Fitting an antibody to a charged surface of TDRD12

Lysine and arginine side chains are flexible and well solvated, so a binder that buries them must make up for the water it displaces. This site on TDRD12, a putative ATP-dependent RNA helicase from Bombyx mori, mixes such residues with short strands and glycine-containing loops. All structures and outcomes here are computed predictions, and none has been measured.

The target sequence is: LSKPKICWSQNKNTVKLKILIAGIEDYKLKIEDRAVAFSANHCDVEYGFKLELYGVVDVNKSRHSNKGQYVLVTMTKLMCRNWLALT

The starting binder, an antibody Fv, is: VH: QVQLVQSGAEVKKPGASVKVSCKAFGYTFTDYYMHWVRQAPGQGLEWVGWINPDSGGTNYAQKFQGRVTMTRDTSISTAYMELSRLRSDDTAVYYCARYDEYWDYGAFDIWGQGTMVTVSS VL: DIQMTQSPSSVSASVGDRVTIACRASQDISSYLNWYQQRPGKAPQLLIYAASSLQSGVPSRFSGSGSGTDFTLTINSLQPEDFATYYCQQYDSFPLTFGGGTKLEIK

Numbering is sequential along each chain. Binder residues are marked heavy or light, and unmarked residues belong to the target. Each variant is compared with the parent sequence, the best design so far.

The first variant changes Y to H at heavy position 33, W to I at heavy 103, Y to D at light 91 and S to T at light 93. Given these changes, the binder is predicted to bind far worse. In the parent, heavy W103 lies against C7, W8, S9, K16, K18 and L72, heavy Y33 meets Q69, and the backbone of light Y91 bonds to K67. The variant cannot be placed reliably, so no single change can be blamed. The parent stays.

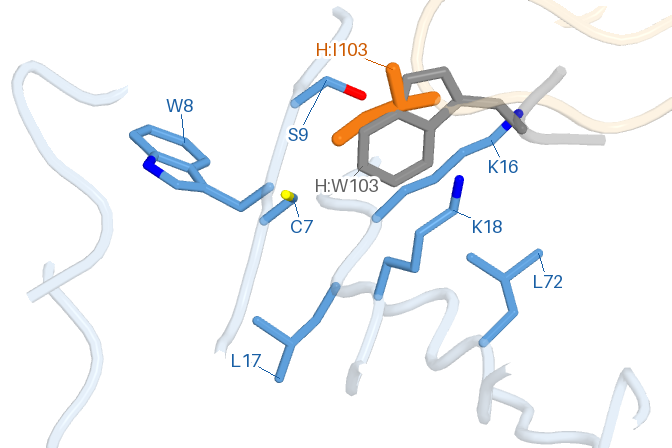
W to I at heavy 103, with the old side chain gray, the new one orange, and target residues including W8, K16 and K18 blue. The close-ups each come from a single predicted structure, whose polar contacts are dashed; the text goes by what most predictions agree on, which may be fewer bonds.

Next come D to G at heavy 31, D to N at heavy 54, N to K at heavy 59, Y to S at heavy 102 and L to W at light 96, which together are expected to strengthen the complex. Where heavy N59 only grazed G23, the longer, positive lysine rests on it, bonds to its backbone and forms a salt bridge with E25. Heavy S102 gains a backbone hydrogen bond to Y70, and light W96 reaches K67. Heavy 31 and 54 make no lasting contact. The added contacts plausibly share the credit, and this variant becomes the parent sequence.

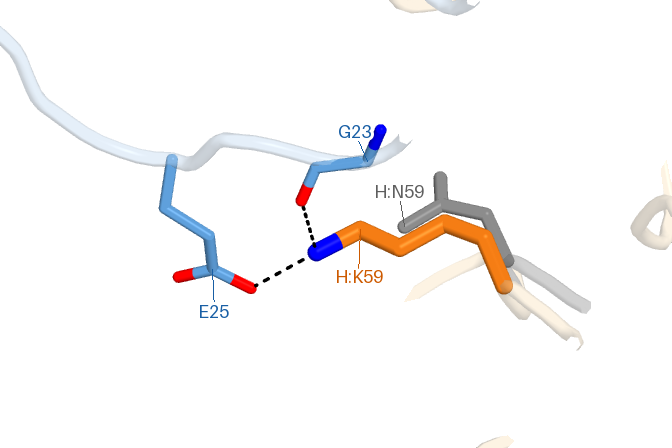
N to K at heavy 59, with target G23 and E25.

As a result of H to T at heavy 35, E to S at heavy 101 and W to M at heavy 103, much predicted affinity is lost. In the parent, heavy E101 pairs with K18 and bonds to Y70, heavy W103 covers the strands, and heavy H35 has no steady partner. Removing the acid and the ring together may be too costly, but there is no dependable pose to confirm this. The changes are dropped.

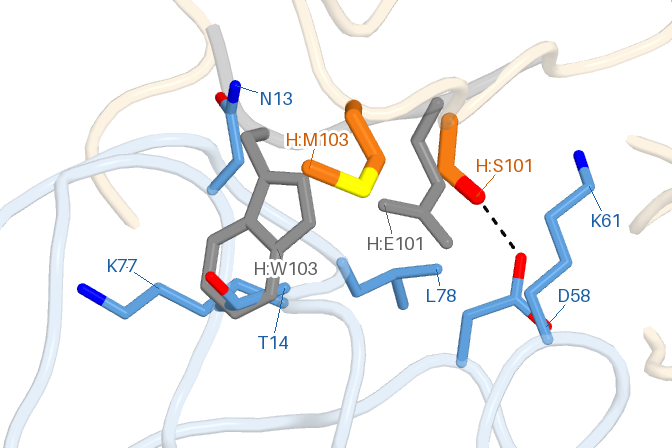
W to M at heavy 103 and E to S at heavy 101, with the parent overlaid on the variant's pose and target N13, T14, D58, K61, K77 and L78 drawn.

The binder is next altered by W to Q at heavy 103, Y to D at light 91 and F to T at light 94. Its modelled grip stays about the same. Glutamine gives up the ring's broad packing but makes a backbone bond to K18, while heavy D104 gains contacts with K16, K67 and L72. Light 91 and 94 keep their backbone bonds to K67 and N66, which need no particular side chain. The tryptophan thus seems replaceable when other contacts compensate. The parent is retained.

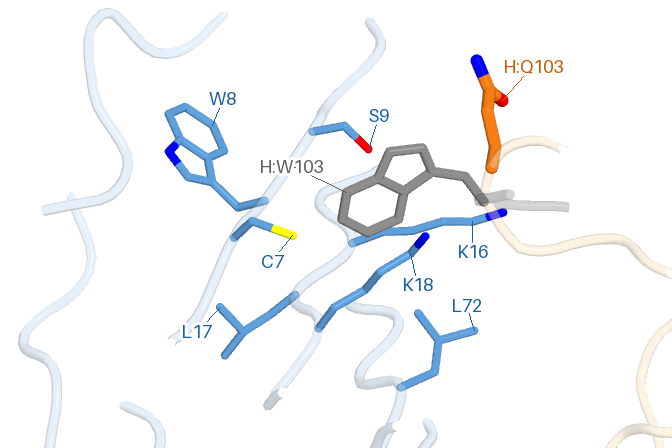
W to Q at heavy 103, with target residues including W8, K16, K18 and L72.

A variant with G to Y at heavy 57, Y to F at heavy 105 and W to Y at light 96 is predicted to be on par with the parent. Heavy Y57 reaches A22, which glycine did not, and bonds to its backbone. Light Y96 still lies against K67 and adds a bond to its backbone, while heavy 105 remains unengaged. Losing the contacts of heavy W103 with L17 and light Y91 with K67 may offset these gains. Nothing is carried forward.

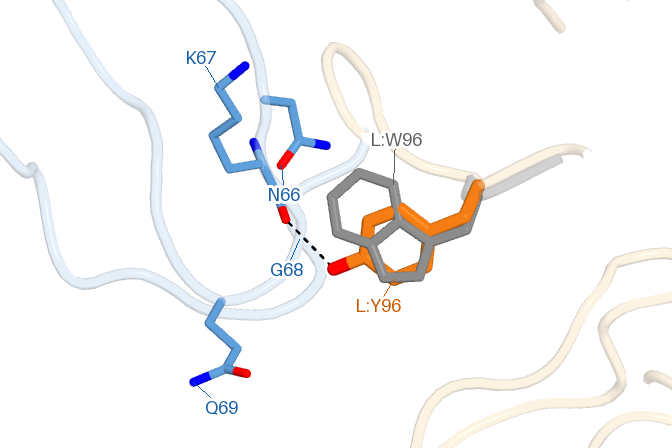
W to Y at light 96, with target N66, K67, G68 and Q69.

Carrying G to Y at heavy 57, Y to W at heavy 99, S to D at heavy 102 and W to Y at light 96, the binder is predicted to bind slightly more readily. Heavy Y57 again meets A22, and light Y96 trades packing on K67 for a bond to its backbone. Heavy 99 still only brushes Q69, and heavy 102 releases Y70. Nearby, heavy W103 gains backbone bonds to K18 and Y70 but sheds some packing, and heavy E101 loses its salt bridge. This mixed exchange singles out no cause. The variant becomes the parent sequence.

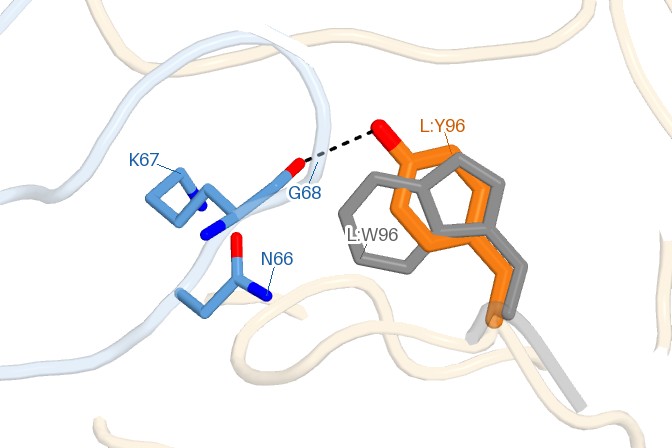
W to Y at light 96, with target N66, K67 and G68.

If the binder is given E to D at heavy 101, Y to F at heavy 105 and G to N at heavy 106, it is expected to bind slightly worse. The shorter acid keeps Y70 and restores the salt bridge to K18, while the other changed residues make little or no contact. However, heavy Y57 and K59 lose their hold on A22 and G23, which may outweigh the recovered charge pair. The parent stays.

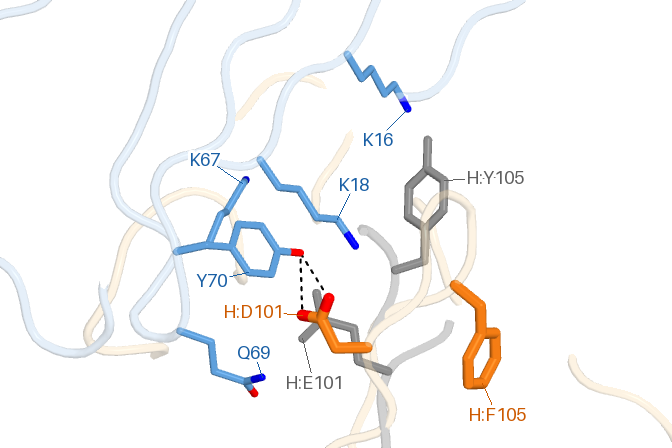
E to D at heavy 101 and Y to F at heavy 105, with target residues including K16, K18 and Y70.

Changing Y to F at heavy 105 and S to N at light 30 is expected to leave the complex about as stable. Heavy 105 loses only a glancing contact with K16, and light 30 skims R63 either way. Both positions appear peripheral, and neither change is kept.

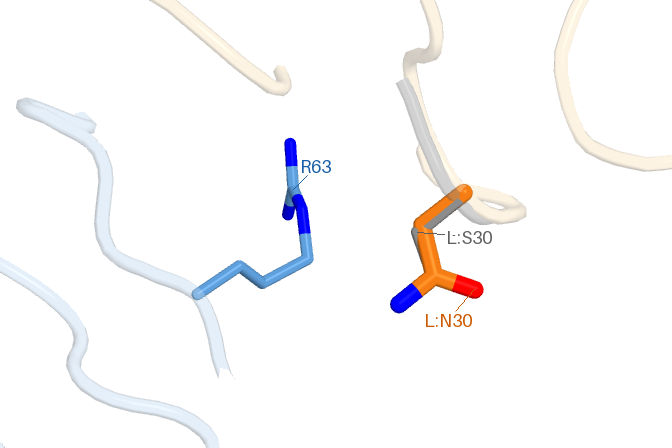
S to N at light 30, with target R63.

As a result of Y to W at heavy 33 and S to W at light 93, predicted affinity is gained. Light S93 scarcely reached S65 and N66, whereas tryptophan lies against both and extends to Y27. Heavy 33 meets Q69 with either ring, and new packing appears between heavy W50 and Q69 and between light Y91 and K67. The broad indole at light 93 offers a plausible explanation, though the changes are not tested apart. Both enter the parent sequence.

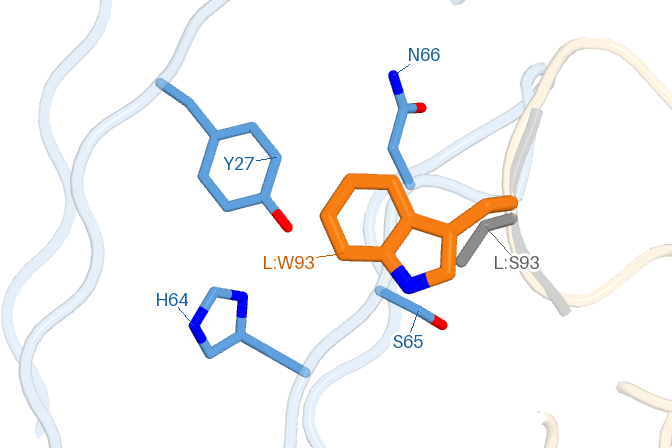
S to W at light 93, with target Y27, H64, S65 and N66.

The binder is then altered by W to Y at heavy 33, Y to S at heavy 105 and W to S at light 93. Its modelled grip loosens. Light S93 cannot reach Y27 and only grazes S65 and N66. Heavy Y33 keeps Q69, and heavy 105 loses its faint touch on K16. Undoing both tryptophans probably accounts for the decline, and the parent stays.

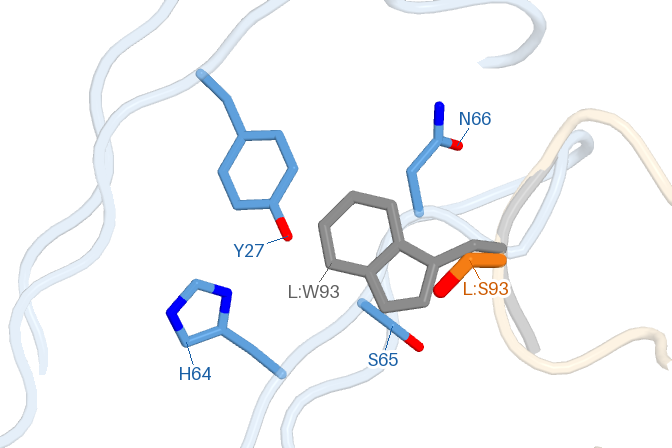
W to S at light 93, with target Y27, H64, S65 and N66.

A related variant, with W to Y at heavy 33, Y to L at heavy 105 and W to S at light 93, is predicted to be looser than the parent. Leucine at heavy 105 finds no partner, and the packing at light 93 disappears again. Extra heavy-chain contacts with G23 and E25 apparently fail to compensate, so the variant is set aside.

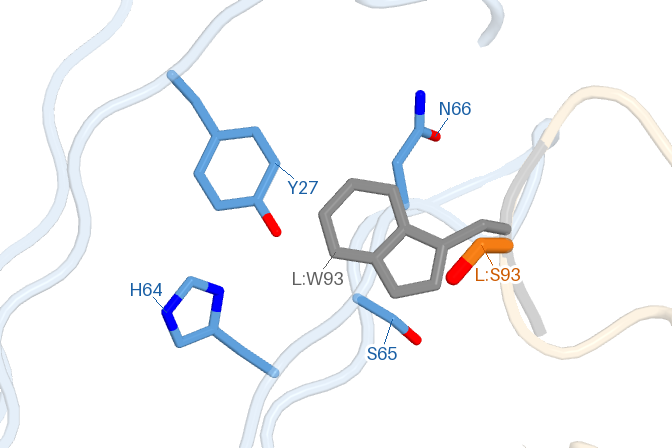
W to S at light 93 in this variant, beside target Y27, H64, S65 and N66.

With W to Y at heavy 33, Y to F at heavy 105 and W to D at light 93, the binder is expected to bind less readily. Both heavy positions keep their contacts, although heavy W50 leaves G68 and Q69. Light D93 bonds to the backbone of N66, seemingly a poor substitute for the ring's coverage. The parent is retained.

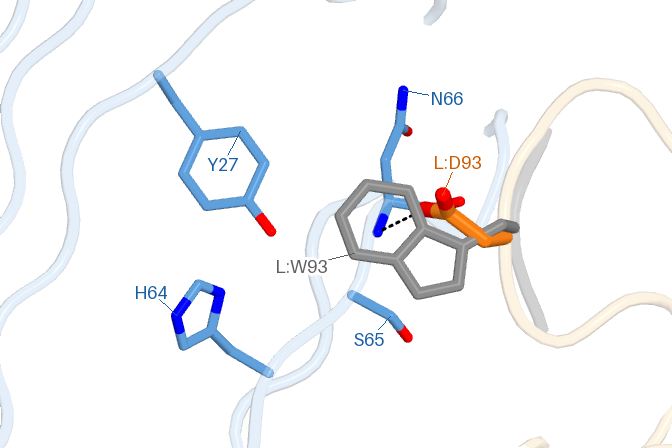
W to D at light 93, with target Y27, H64, S65 and N66.

If the binder is given only D to S at light 92, it is predicted to bind worse. Serine keeps the backbone bond to S65 but loses aspartate's side-chain bond to that residue and its salt bridge with R63. Light S30 picks up a hydrogen bond to R63, but cannot balance its charge. This isolated change suggests that the carboxylate itself matters, and the aspartate stays.

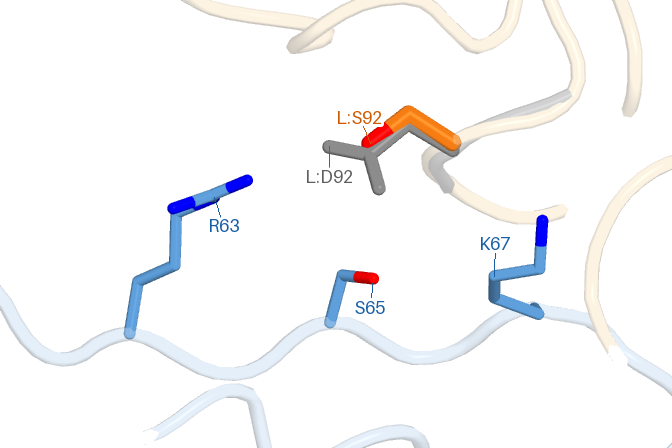
D to S at light 92, with target R63, S65 and K67.

Changing W to Y at heavy 33, Y to F at heavy 105 and W to T at light 93 is expected to weaken the complex. The changed heavy positions contact the target as before, but threonine misses Y27 and merely brushes S65 and N66. Since heavy F105 also occurs in neutral variants, the loss of the tryptophans is the likelier cause. The parent stays.

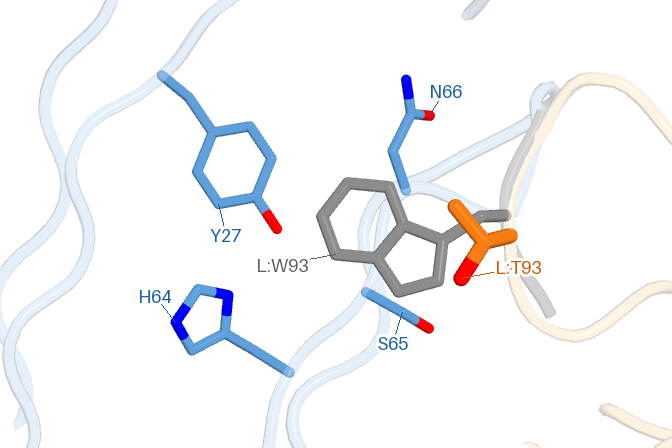
W to T at light 93, with target Y27, H64, S65 and N66.

The best design overall is therefore the variant that introduces heavy W33 and light W93. It also inherits heavy G31, N54, Y57, K59, W99 and D102 and light Y96. Its interface is modelled with confidence, and it is predicted to bind far better than the starting antibody.

Its sequence is: VH: QVQLVQSGAEVKKPGASVKVSCKAFGYTFTGYWMHWVRQAPGQGLEWVGWINPNSGYTKYAQKFQGRVTMTRDTSISTAYMELSRLRSDDTAVYYCARWDEDWDYGAFDIWGQGTMVTVSS VL: DIQMTQSPSSVSASVGDRVTIACRASQDISSYLNWYQQRPGKAPQLLIYAASSLQSGVPSRFSGSGSGTDFTLTINSLQPEDFATYYCQQYDWFPYTFGGGTKLEIK

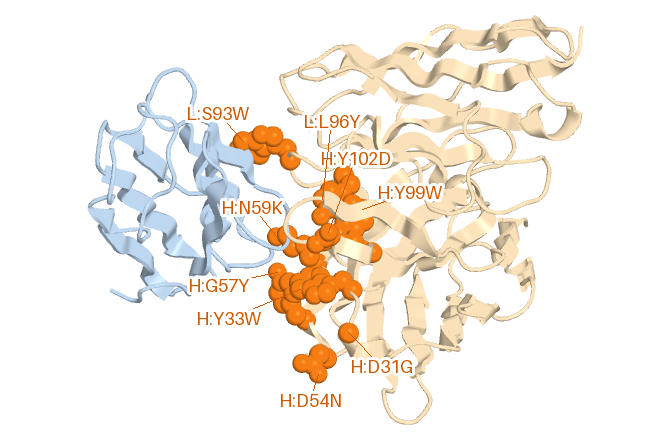
The final complex, with the target pale blue, the binder pale orange and side chains that differ from the start as orange spheres.

Against this target, the predictions favor broad aromatic surfaces flanked by complementary charges. They prefer tryptophans together at light 93, over Y27, S65 and N66, and at heavy 33, against Q69. An acid at light 92, facing R63, has the most direct support. Lysine at heavy 59 near E25, and tyrosines at heavy 57 and light 96 that bond to target backbone, are favored as parts of larger sets of changes. Heavy W103 covers the strands, with heavy E101 engaging Y70 and heavy D104 pairing with K16, while light 91 and 94 supply backbone bonds that can survive a change of side chain.

The predictions discourage serine at light 92, a small residue at light 93 combined with tyrosine at heavy 33, and the combinations tried with isoleucine or methionine at heavy 103, although glutamine there is tolerated in one setting. They also suggest that a new contact is worth having only if it costs little elsewhere in the interface.